User: The target is a bacterial site-specific DNA-methyltransferase (adenine-specific).

Target sequence: MADKRNIYPKPFLRWAGGKSWLIKYLDSIVGDYKFNCYHEPFLGGGSIFFYFASKMNTAYLSDFNNELIDTYSAIKNDPDGVILHLEKYVNTAEEYYRIRALRPETLIEAAARFIYLNQTSFNGIYRVNTKGEYNVPYGNRTKDFIEADKLRAASKMLQSAILQAEDFDCVRINVAPGDLVFLDPPYTVSHNHNGFIKYNQKLFSLEDQYRLKALIDFIKKKGAYYILTNAAHATIYEIFYEKDDRCLELSRASLIGGENAKRGKIQEYIFTNL

Starting minibinder sequence: MVEELIEELELYEEDEDEEVVYISQIVFNFLIDEGVLDPDKVPHPKSWEESREFLIEKLREVLRR

Expert: Every structure and outcome here is computed, and no binding has been measured.

User: What do Val21→Met and Gln25→Phe, in the binder's second helix, do?

Expert: They give a poorer predicted binder, so the starting design remains the incumbent. Met21 keeps valine's contacts with the target's Arg14, Trp15 and Ala16. Phe25 reaches the target's Ala16 and Leu203 but gives up glutamine's hydrogen bond to the Tyr126 backbone, which may be the cost, though neither substitution is isolated.

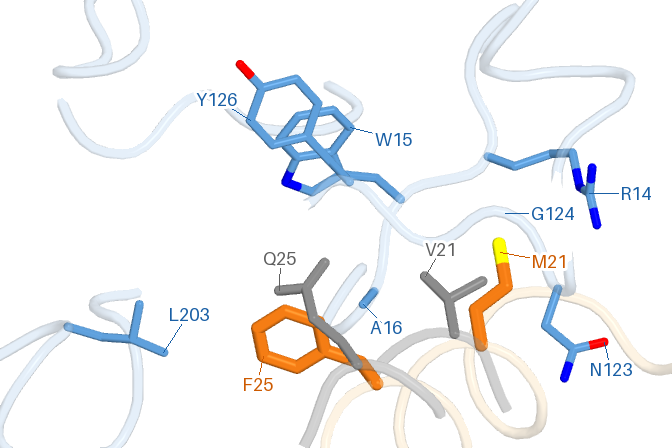
Val21→Met and Gln25→Phe near the target's Trp15, Ala16 and Tyr126, with old side chains gray, new ones orange and target residues blue. Here and below, any dashes link polar atoms that lie close in one sampled model; only those that persist from model to model count as bonds in the text.

User: What about Leu11→Ala, Glu16→Met, Tyr22→His and Asn29→His?

Expert: Predicted binding is about level, and the incumbent stays. The binder settles differently, with His22 hydrogen-bonding to the backbone of the target's Gly17 and Tyr187 instead of to Asn200. Met16 trades a salt bridge with the target's Lys143 for contact with Ile256, and His29 touches Arg127 without the former hydrogen bond. Gains and losses may cancel.

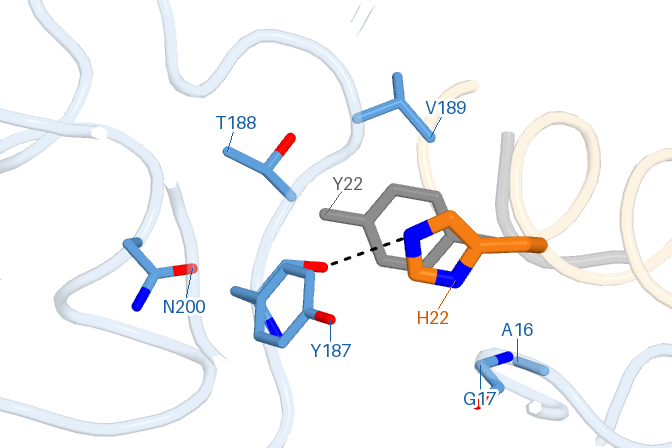
Tyr22→His with the target's Ala16, Gly17, Tyr187 and Asn200.

User: And Leu5→Pro, Glu10→Tyr, Ser24→Leu and Ile32→Glu?

Expert: The result is a far poorer predicted binder, with no reliable placement on the target. In the incumbent, Leu5 rests against the target's Phe196, Ser24 hydrogen-bonds to Asn123, and Ile32 lies along Arg127. Proline could disrupt the first helix, and leucine cannot make serine's bond, but the blame cannot be assigned.

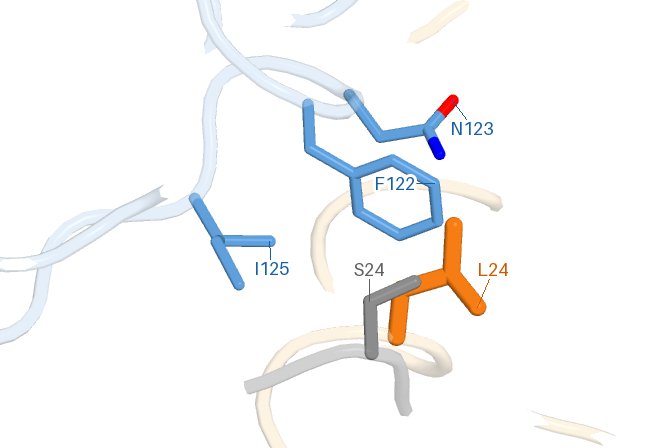
Ser24→Leu with the target's Phe122, Asn123 and Ile125.

User: How do Val21→Thr and Pro45→Phe fare?

Expert: This pair makes a poorer predicted binder. Thr21 loses the target's Arg14 but hydrogen-bonds to the Asn123 backbone. Phe45, in the loop before the third helix, still touches the target's Phe122 and adds a backbone bond to Asn140. However, the binder's Val42 leaves Phe122 and its Ser51 loses a bond to Asn123, perhaps because the loop rearranges.

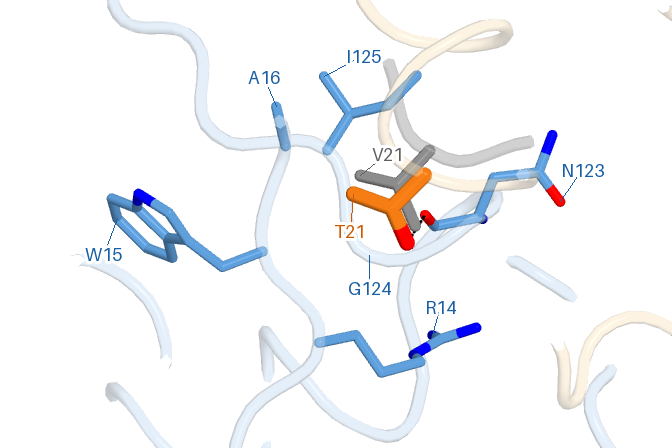
Val21→Thr with the target's Arg14, Trp15, Ala16 and Asn123.

User: What happens with Ile26→Val and Phe28→Leu?

Expert: The design is a far poorer predicted binder and cannot be placed with confidence. Both substitutions shrink hydrophobic side chains on the second helix, where Ile26 meets the target's Phe196 and Phe28 sits among its Phe122, Ile125, Arg127 and Pro137.

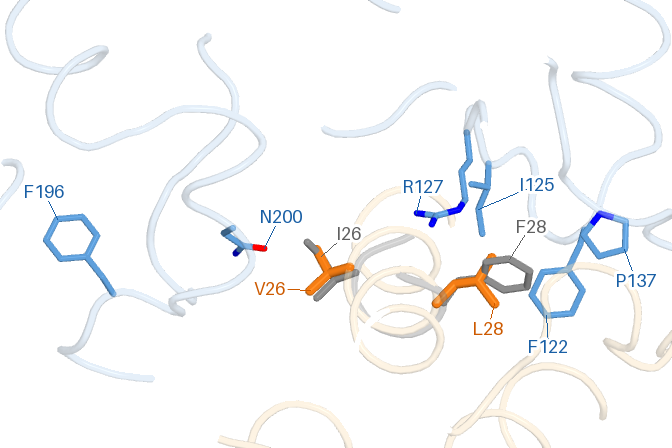
Ile26→Val and Phe28→Leu with the target's Phe122, Ile125, Arg127, Pro137 and Phe196.

User: And Phe28→Leu alone?

Expert: Again it is a far poorer predicted binder with no dependable placement, so this substitution suffices to cause the collapse. Leucine is hydrophobic too, which suggests that the patch around the target's Phe122 needs the size or flat face of an aromatic ring.

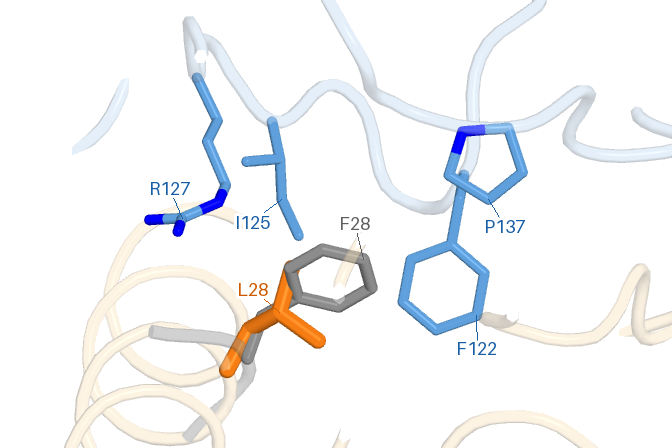
Phe28→Leu with the target's Phe122, Ile125, Arg127 and Pro137.

User: What does Val20→Ile do?

Expert: It yields a better predicted binder, which becomes the incumbent. Val20, in the second helix, has no consistent partner, whereas isoleucine's extra carbon reaches the target's Asn123, plausibly tightening the fit. The binder's Asp17 also gains a salt bridge with the target's Arg141, while its Glu16 loses the one with Lys143.

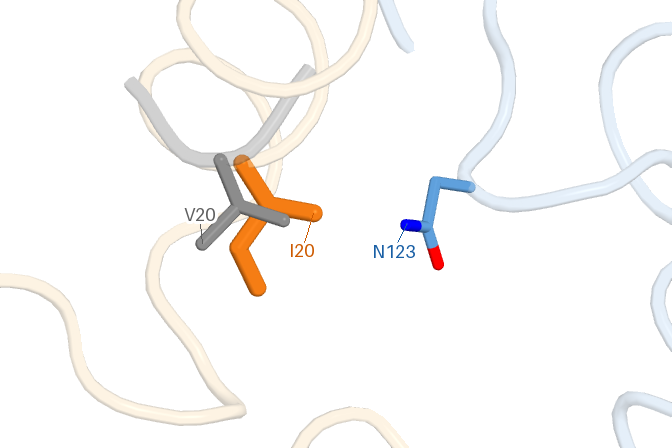
Val20→Ile with the target's Asn123.

User: What about Glu8→Leu in the first helix?

Expert: The prediction hardly moves, so the incumbent keeps Glu8. Glutamate only grazes the target's Asn192, Phe196 and Ile266. Leucine lies against Phe196, a reasonable hydrophobic match that brings no evident benefit.

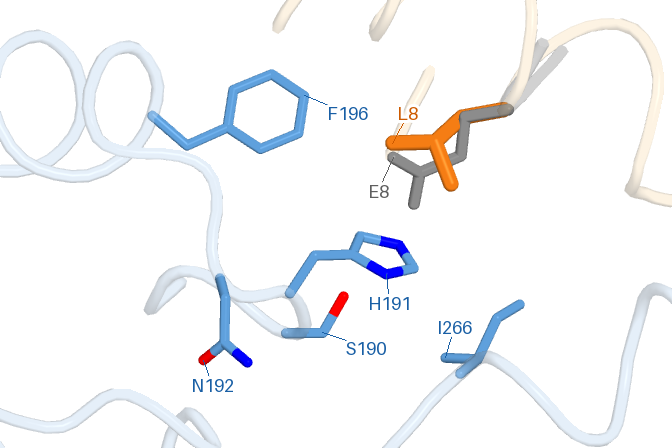
Glu8→Leu with the target's Asn192, Phe196 and Ile266.

User: How about Tyr22→Met with Lys46→Gln?

Expert: A poorer predicted binder results. In the incumbent, Tyr22 touches the target's Ala16 and hydrogen-bonds to His191; methionine keeps Ala16 but swaps His191 for Tyr187. Gln46 gains a hydrogen bond to the target's Asn140, while the binder's His44 loses its backbone bond there and Val21 loses the target's Gly124 and Ile125. Either substitution could be responsible.

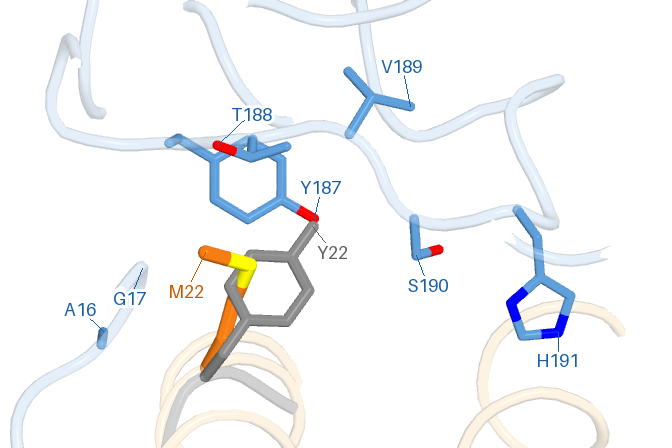
Tyr22→Met with the target's Ala16, Tyr187 and His191.

User: And Tyr22→Phe with His44→Ala?

Expert: This is a better predicted binder and the new incumbent. Phe22 drops the bond to the target's His191 and lies against Ala16, Thr188 and Val189. Ala44 keeps the target's Tyr138 but gives up bonds to Tyr97 and Asn140, while the binder's Pro45 picks up Gly139 and the backbone bond to Asn140. Closer packing may outweigh the lost bonds, though the credit cannot be divided.

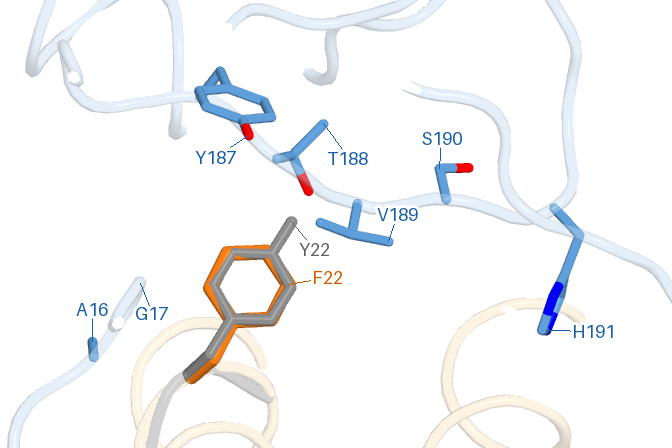
Tyr22→Phe with the target's Ala16, Thr188, Val189 and His191.

User: What comes of Glu4→Ala, Asp17→Glu, Val21→Thr and Phe22→Gln?

Expert: Together they make a better predicted binder, and all are carried forward. The longer Glu17 forms salt bridges with the target's Arg141 and Lys143, where aspartate paired only with Arg141. Thr21 and Gln22 give up some packing but hydrogen-bond to the backbone of the target's Asn123 and Gly17, respectively. Ala4 loses the target's His191 and Asn192. Exposed backbone plausibly suits these polar side chains, but Thr21 also appears in the poorer fourth round, so its own worth is unclear.

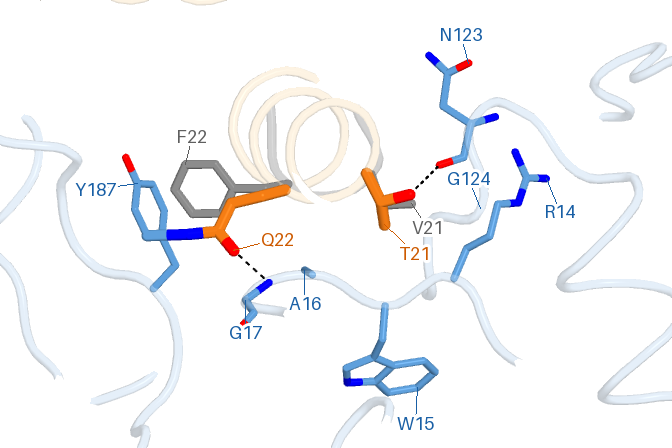
Val21→Thr and Phe22→Gln with the target's Trp15, Ala16, Gly17 and Asn123.

User: What about Leu5→Phe, Ile20→Lys, Ile26→Val and Pro45→Ala?

Expert: That set produces a far poorer predicted binder. Phe5 loses the target's Phe196, Lys20 loses Asn123, and Ala45 leaves Phe122, only brushing Gly139 and Asn140. Val26 preserves isoleucine's contacts with the target's Tyr199, so the other substitutions look the likelier causes.

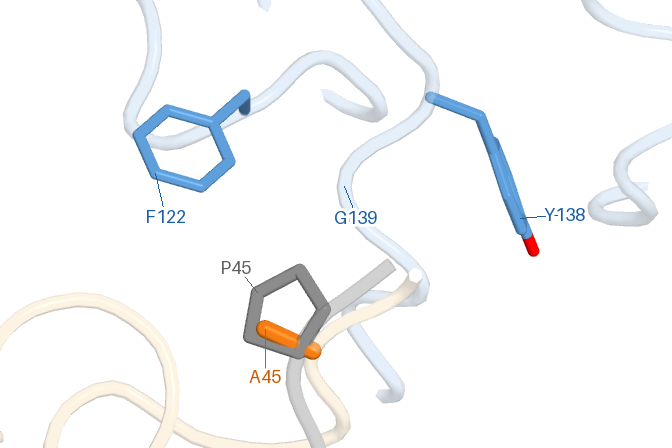
Pro45→Ala with the target's Phe122, Tyr138 and Gly139.

User: How do Ser51→Ile and Leu55→Val, in the third helix, turn out?

Expert: They leave a far poorer predicted binder. Both positions still touch the target's Phe122, but Ile51 cannot make serine's hydrogen bond to Asn123. The binder's Phe28 also loses the target's Arg127, and its Val42 loses Phe122. These beta-branched side chains may distort the helix or the cluster around Phe122.

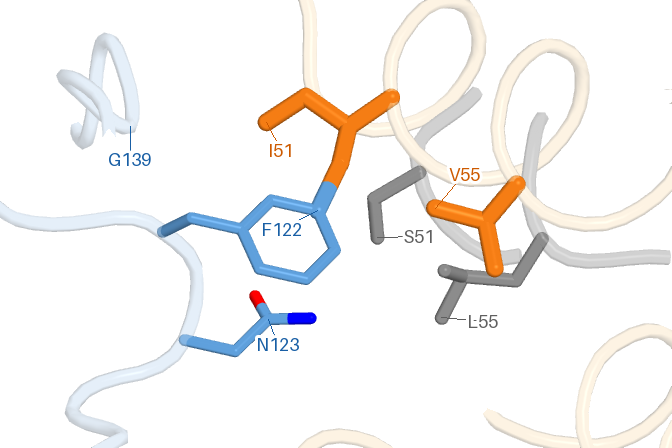
Ser51→Ile and Leu55→Val with the target's Phe122, Asn123 and Gly139.

User: And the loop substitutions Glu13→Asp and Pro45→Leu?

Expert: The design is a poorer predicted binder. Asp13 loses only a glancing contact with the target's Gly258. Leu45 keeps the target's Phe122 but loses Gly139 and the backbone bond to Asn140. Every design replacing Pro45 fares worse, suggesting that its rigid ring shapes the loop, although it is never changed alone.

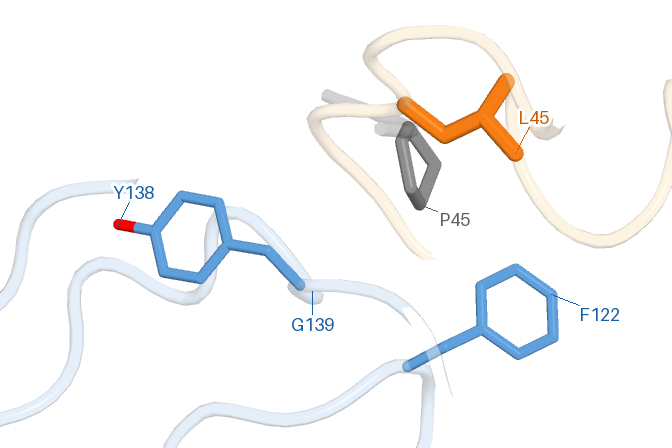
Pro45→Leu with the target's Phe122, Tyr138 and Gly139.

User: What do Glu8→Phe, Glu18→Gln, Ile26→Lys and Ser51→Gln do?

Expert: The outcome is a far poorer predicted binder, sitting differently on the target. Gln18 loses glutamate's hydrogen bonds to the side chain and backbone of the target's Ser20, at the start of a helix, where negative charge is often favorable. Lys26 loses the target's Tyr199, and Phe8 exchanges a bond to Ser190 for contact with Gly264. Gln51 retains the bond to the target's Asn123, so the damage probably lies elsewhere.

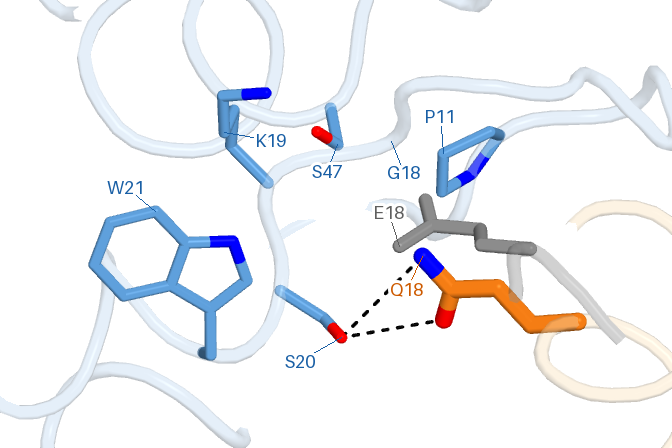
Glu18→Gln with the target's Gly18, Lys19 and Ser20.

User: Which design is best overall?

Expert: The incumbent from round eleven is a far better predicted binder than the start, with a confidently modelled interface. It carries Glu4→Ala, Asp17→Glu, Val20→Ile, Val21→Thr, Tyr22→Gln and His44→Ala.

Final sequence: MVEALIEELELYEEDEEEEITQISQIVFNFLIDEGVLDPDKVPAPKSWEESREFLIEKLREVLRR

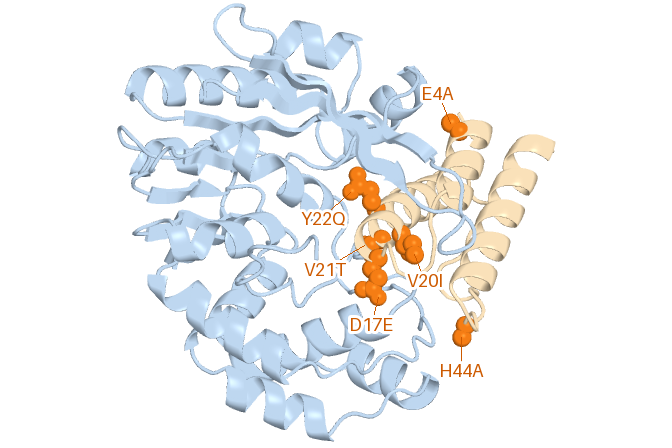
The whole final complex, with the target pale blue, the binder pale orange and side chains that differ from the start as orange spheres.

User: What does this target want from a binder?

Expert: The predictions favor a hydrophobic cluster around the target's Phe122, built from the binder's aromatic Phe28 with Val42, Pro45 and Leu55. Beside it, the target's Asn123 takes packing from Ile20 and Trp48 and hydrogen bonds from the small polar Ser24 and Ser51. Only Phe28 and Ile20 are shown to matter by single substitutions; the rest is inferred from contacts and combinations.

Along the binder's second helix, the favored design uses polar Thr21, Gln22 and Gln25 to bond to the target's backbone, though position 22 also accommodates a ring. Its acidic Glu17 faces the target's Arg141 and Lys143, Glu18 meets Ser20, and Asp33 meets Lys202. The binder's hydrophobic Leu5 and Ile26 cover the target's Phe196 and Tyr199.

The predictions argue most clearly against shrinking Phe28 to leucine. More tentatively, they disfavor replacing Pro45, putting proline in the first helix or lysine at 20 or 26, neutralizing Glu18, and exchanging the hydrogen-bonding side chains at 24, 25 or 51 for hydrophobic ones.